# Changing a minibinder against a MerR-type protein

The surface to be covered on this bacterial HTH merR-type domain-containing protein has three parts: a long helix with a hydrophobic face and charges near both ends, the polar loop that precedes it, and a patch on the N-terminal helices. The binder is an 86-residue protein of three helices. Every structure and verdict here comes from computation, with no experiment behind it.

Target sequence: MNKREIADHEDVSVNTISRWVSLGCPHDRDERGRYIFDPEDVETWRHDNIMPTYNDSDSERPSPKEIATFGLNMAKTFLGYLESCDRCKKRFLADVEAAGKK

Starting binder: SDEEREIRAINREREKALERIEEKAEEIAEQIESPERRRQFLLLVASVLDGLERLGKLAEEGGDGAEEVMLKVKEKAKEAIEVLLN

All three binder helices meet the target's long helix, covering I67, F70, L72, M74, F78 and L82. Binder helix 2 also reaches target L23, R46 and I50, while the start of helix 3 lies against the target loop from M51 to P62. Each variant is made from, and compared with, the parent sequence, meaning the best design so far.

## R14H and I28R

With R14H and I28R in helix 1, the variant is inferior by the score. H14 keeps arginine's contacts with target G71 and L72, but R28 only grazes target L82, where isoleucine packs. Binder V45 also loses target F78. Poorer hydrophobic packing is a plausible cause, though either change could be responsible.

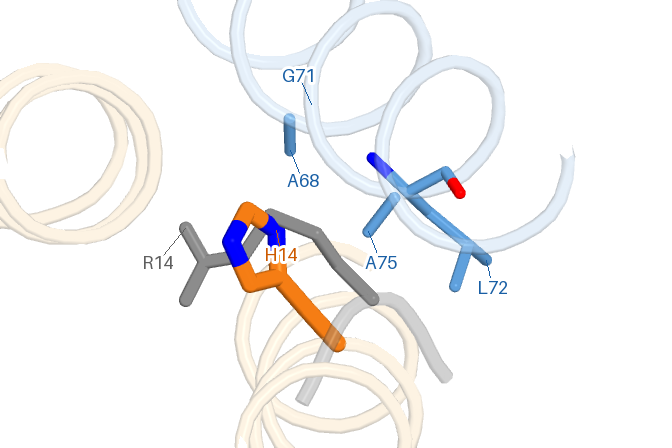
R14H, with the old side chain in gray, the new one in orange, and target A68, G71, L72 and A75 in blue. In every panel, a dashed line is a polar contact in that particular model; some don't hold up in repeat predictions, and the text doesn't count them.

## R20K and E68V

R20K and E68V leave the score about level, so the parent sequence stays. K20 still lies against target L79 but lacks arginine's salt bridge to E83. V68 keeps target Y54, shedding both a hydrogen bond to S59 and a like-charge approach to D56. Lost bonds and relieved repulsion may cancel.

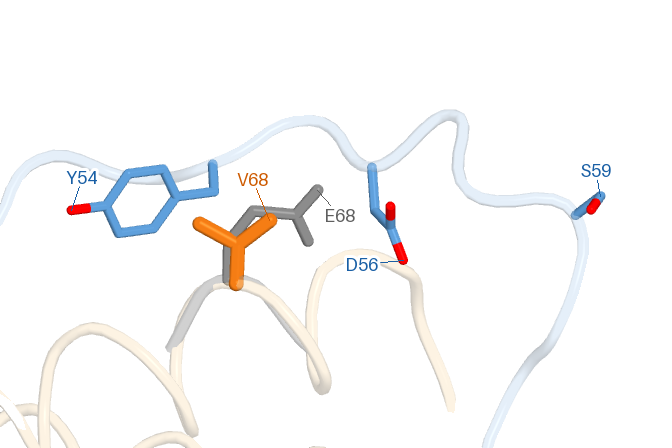
E68V beside target Y54, D56 and S59.

## E26A and L55V

Pairing E26A with L55V makes little difference to the score, and neither is kept. Binder position 26 has no steady target contact in either form. In helix 2, V55 meets target I67 and F70 as leucine does, suggesting that a smaller hydrophobic group is tolerated, although binder M70 loses some packing.

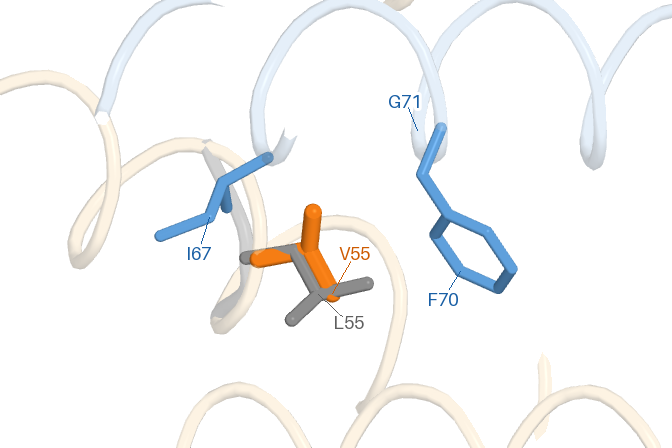
L55V near target I67, F70 and G71, with the old binder laid onto the new pose.

## V48P and L55D

V48P and L55D, both in helix 2, give a variant that is far inferior by the score. It cannot be placed on the target with confidence, so its contacts are unknown. In the parent sequence, V48 covers target F78, and L55 covers target I67 and F70. Proline disrupts helices and aspartate is costly to bury, so either could spoil this face.

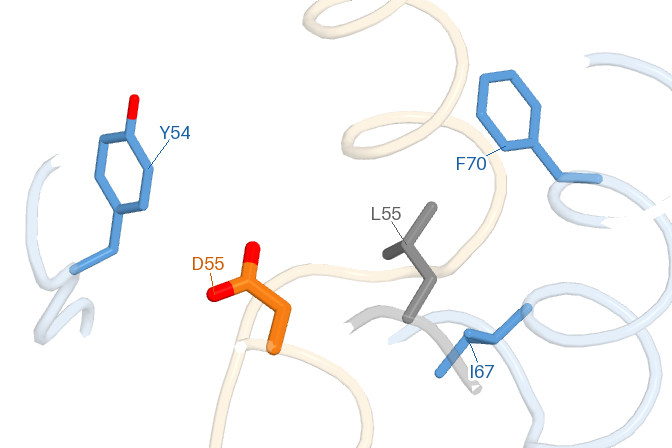
L55D near target Y54, I67 and F70, with the variant laid onto the earlier pose.

## A66P and E67S

The variant with A66P and E67S is superior by the score and becomes the parent sequence. Where alanine meets only target I67, P66 also reaches D56 and R61. S67 gives up glutamate's packing against target P62, and binder D64 trades its salt bridge with target R61 for contact with N55. Proline often suits a helix's first turn and may fit the target loop better, but its effect is not isolated.

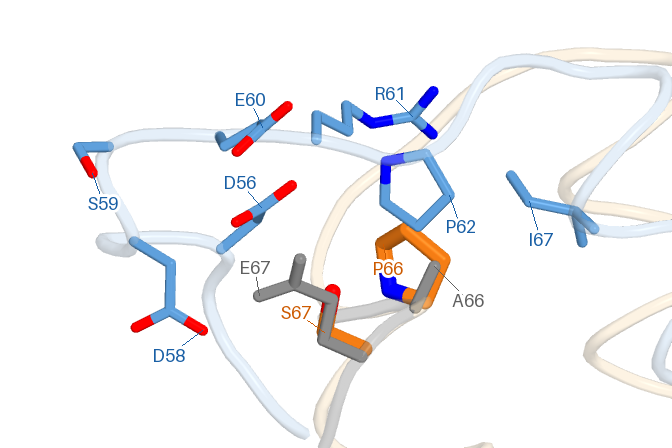
A66P and E67S among target D56, R61, P62 and I67.

## I28L, R39Q and V73S

Together, I28L, R39Q and V73S score about the same as the parent sequence, which stands. L28 keeps target L82 and adds D86, while Q39 preserves arginine's hydrogen bond to the backbone of target L23. S73 loses valine's packing against target M74, perhaps offsetting a gain elsewhere.

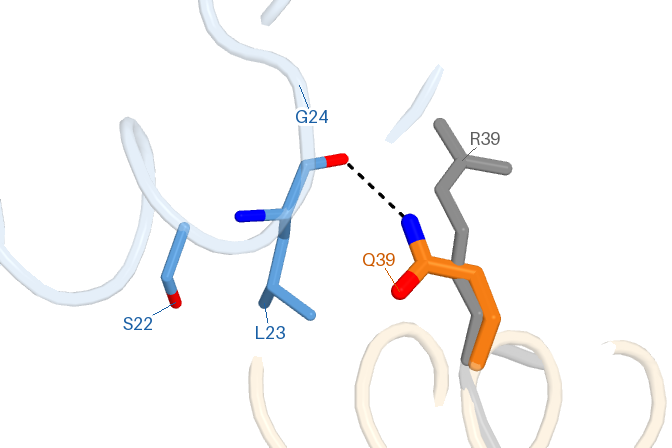
R39Q next to target S22, L23 and G24.

## D64S and V73S

D64S with V73S proves inferior by the score. In the binder's loop, S64 stays against target N55 and adds a hydrogen bond to the Y54 backbone. S73 only brushes target M74, and binder R54 loses a bond to the backbone of target M51. These losses may outweigh the new bond.

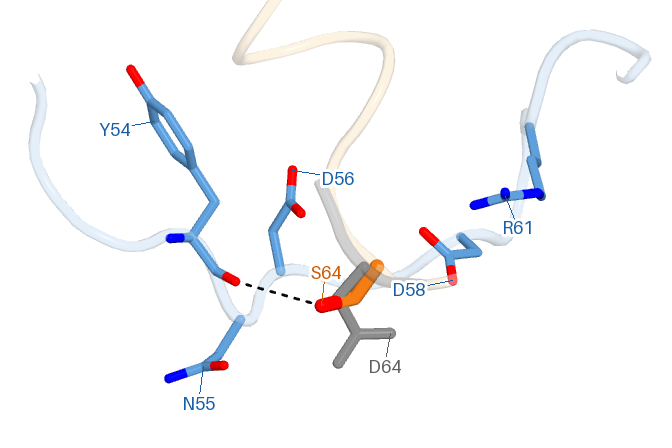
D64S with target Y54, N55, D56 and R61.

## E22A, K24M and L43Y

Combining E22A, K24M and L43Y yields a design that is inferior by the score. A22 drops a salt bridge to target R19, and M24 drops one to target D86. The bulkier Y43 finds no steady contact where leucine rests on target L23 and W45, and the whole binder shifts. Any of these could contribute.

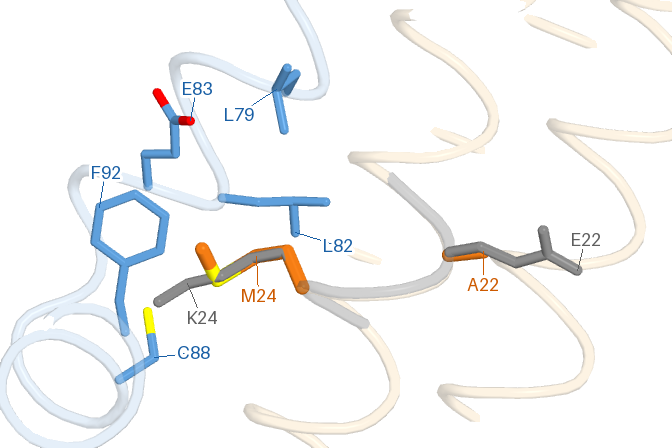
K24M and E22A with target L79, L82 and E83, the old binder laid onto the new pose.

## E22D and D64S

Carrying E22D and D64S, the binder is inferior by the score. D22 keeps its charge but loses the salt bridge to target R19, probably because it is shorter. Position 64 moves from target N55 to a hydrogen bond with R61, a target residue that binder G63 and P66 now lose.

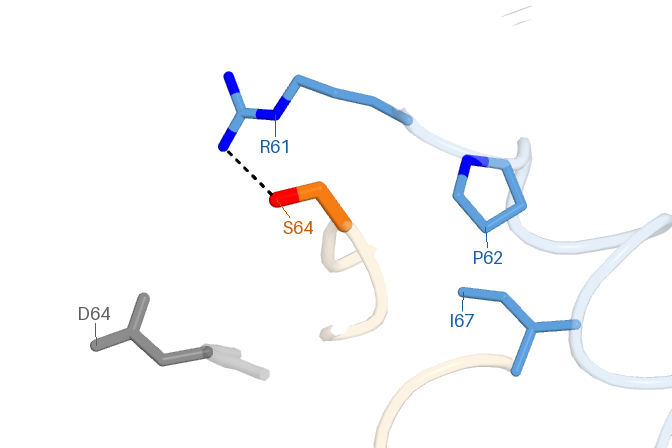
D64S near target R61, P62 and I67, with the old binder laid onto the new pose.

## I10D and I28L

I10D and I28L make the design inferior by the score. D10 gains a salt bridge to target K65 but still lies against A68 and L72, nonpolar neighbours that presumably suit isoleucine better than a charge. L28 again adds target D86, while binder R54 loses target M51. A new salt bridge does not guarantee a gain.

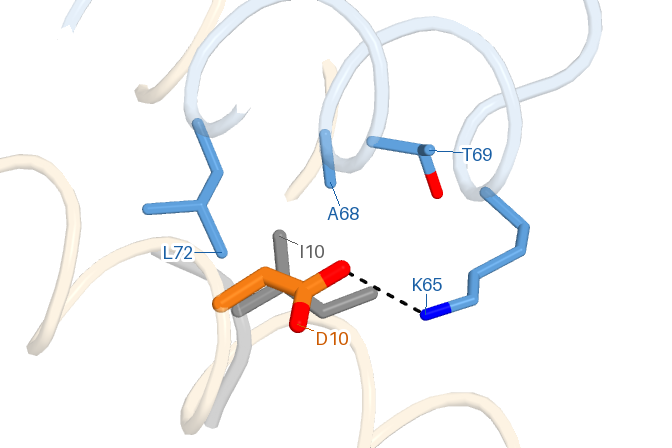
I10D among target K65, A68, T69 and L72.

## R20Q and P66D

After R20Q and P66D, the variant is far inferior by the score. Q20 keeps target L79 but loses the salt bridge to E83. D66 abandons proline's packing against target D56, R61 and I67, and merely skims Y54. Since the R20K variant loses the same bridge at little cost, position 66 is the likelier cause.

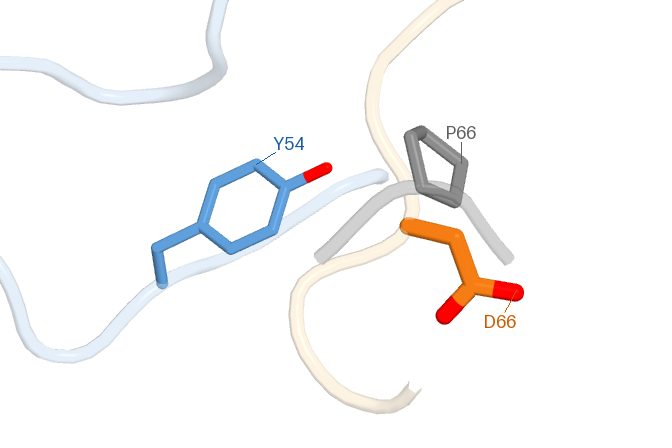
P66D near target Y54, with the old binder laid onto the new pose.

## N11Y, R14Y and E68V

The combination of N11Y, R14Y and E68V is inferior by a wide margin in the score. As before, position 11 grazes target A68, position 14 meets target G71 and L72, and position 68 meets target Y54. Binder A17 loses target A75, which might reflect crowding by the tyrosines, but the contacts do not explain so large a drop.

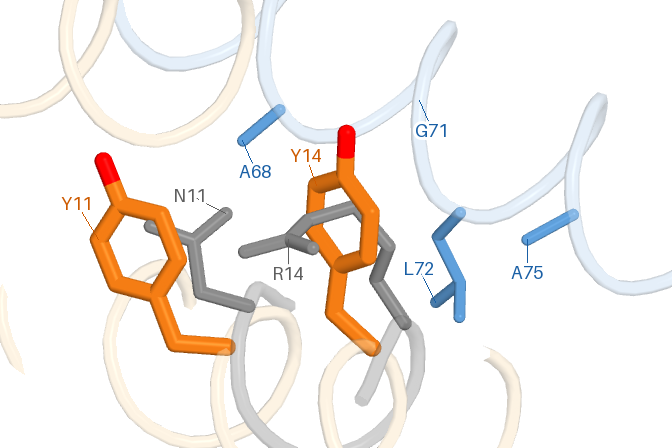
R14Y and N11Y facing target A68, G71, L72 and A75.

## R39Q and K72E

R39Q and K72E produce a variant that is superior by the score, and both enter the parent sequence. Q39 retains the packing and backbone hydrogen bond at target L23. E72 keeps lysine's contact with target M51 but not Y54. Nothing in these contacts accounts for the gain, though the more negative net charge might matter.

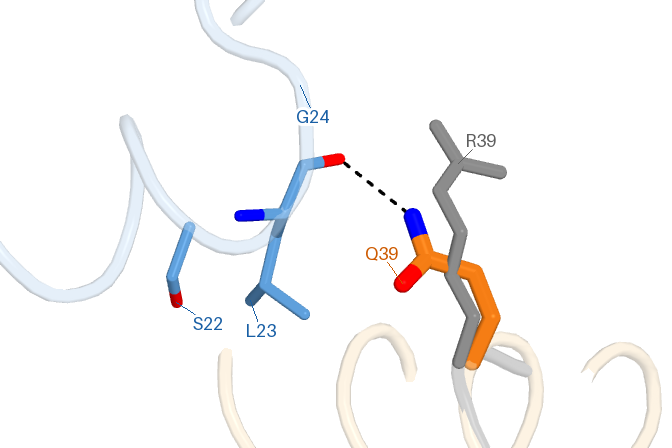
R39Q beside target S22, L23 and G24.

## I28L, L58I and D64S

With I28L, L58I and D64S, the design is superior by the score, and all three are carried forward. L28 adds target D86 to L82, while I58, like leucine, hardly meets target R61 and I67. S64 exchanges target N55 for a hydrogen bond to the Y54 backbone, and binder E68 gains one to the backbone of target S57. I28L and D64S also occur in inferior variants, so any benefit seems to depend on context.

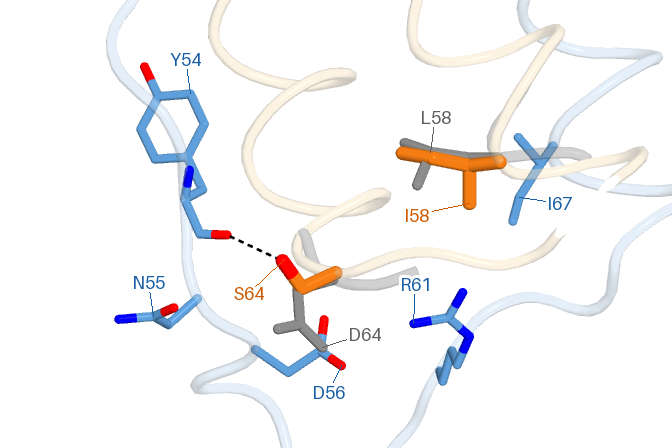
D64S and L58I with target Y54, N55, D56, R61 and I67.

## I58T and L84I

I58T plus L84I is inferior by the score. Position 58 remains at the fringe of target R61 and I67, and position 84 still meets target C85. The cost may be indirect, as binder V45 loses target F78 and binder E68 loses its hydrogen bonds to target S57.

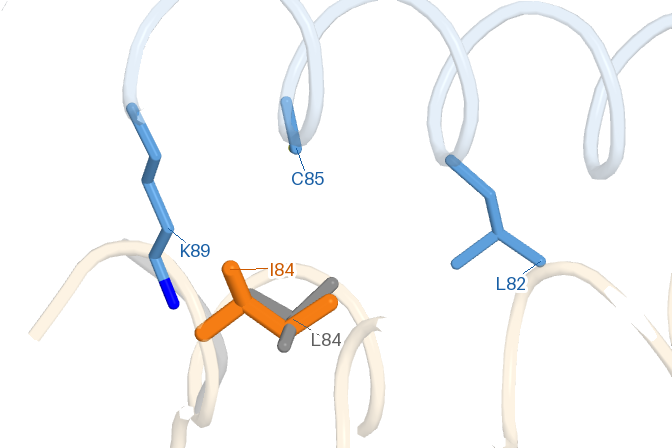
L84I near target L82, C85 and K89.

## E3D and R54K

E3D and R54K leave the variant far inferior by the score. D3 gives up only a faint contact with target K65. K54 loses arginine's packing against target M51 and its hydrogen bonds to the M51 and P52 backbone, yet stays near the positive R46. Lysine probably cannot replace the branched guanidinium group here, although R54K is not tested alone.

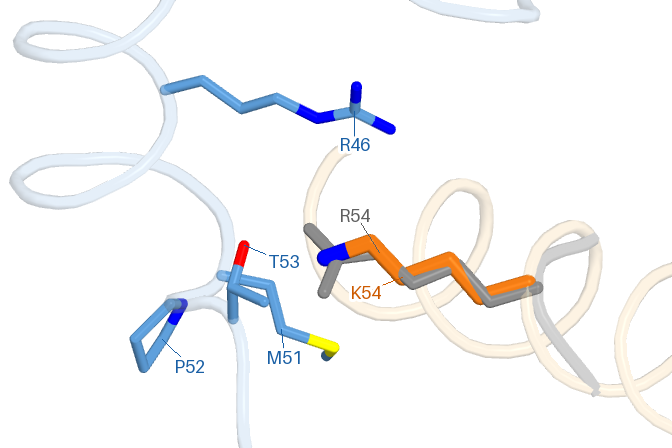
R54K among target R46, M51, P52 and T53.

## The resulting design

The best design carries I28L, R39Q, L58I, D64S, A66P, E67S and K72E. It is far superior to the start by the score, and its interface is predicted with confidence.

Final sequence: SDEEREIRAINREREKALERIEEKAEELAEQIESPERRQQFLLLVASVLDGLERLGKIAEEGGSGPSEVMLEVKEKAKEAIEVLLN

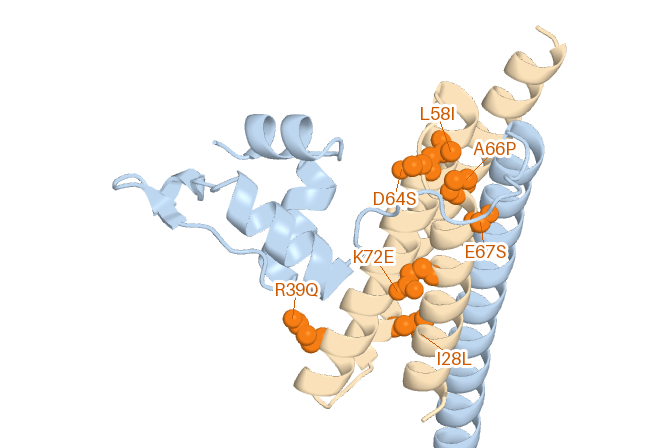
The final complex, with the target in pale blue, the binder in pale orange, and side chains that differ from the start as orange spheres.

## What this target wants from a binder

The predictions favor nonpolar cover along the target's long helix: binder I10 on target A68 and L72, binder L55 and M70 on target I67 and F70, binder I21, V45, V48 and I81 around target F78, and binder L28 on target L82.

At the target loop, they favor proline at binder position 66 and side chains that bond to the target backbone, notably arginine at 54 and, in the final context, serine at 64. Around the edge, the preferred design keeps binder L43 on target L23 and W45, and salt bridges from binder E22 and K24 to target R19 and D86.

The predictions argue against charges at binder positions 10, 28, 55 and 66, proline within helix 2, and aromatic rings at 11, 14 and 43, although each appears only alongside other changes. They also counsel care with swaps such as E22D and R54K, which preserve a charge but lose the modelled bonds.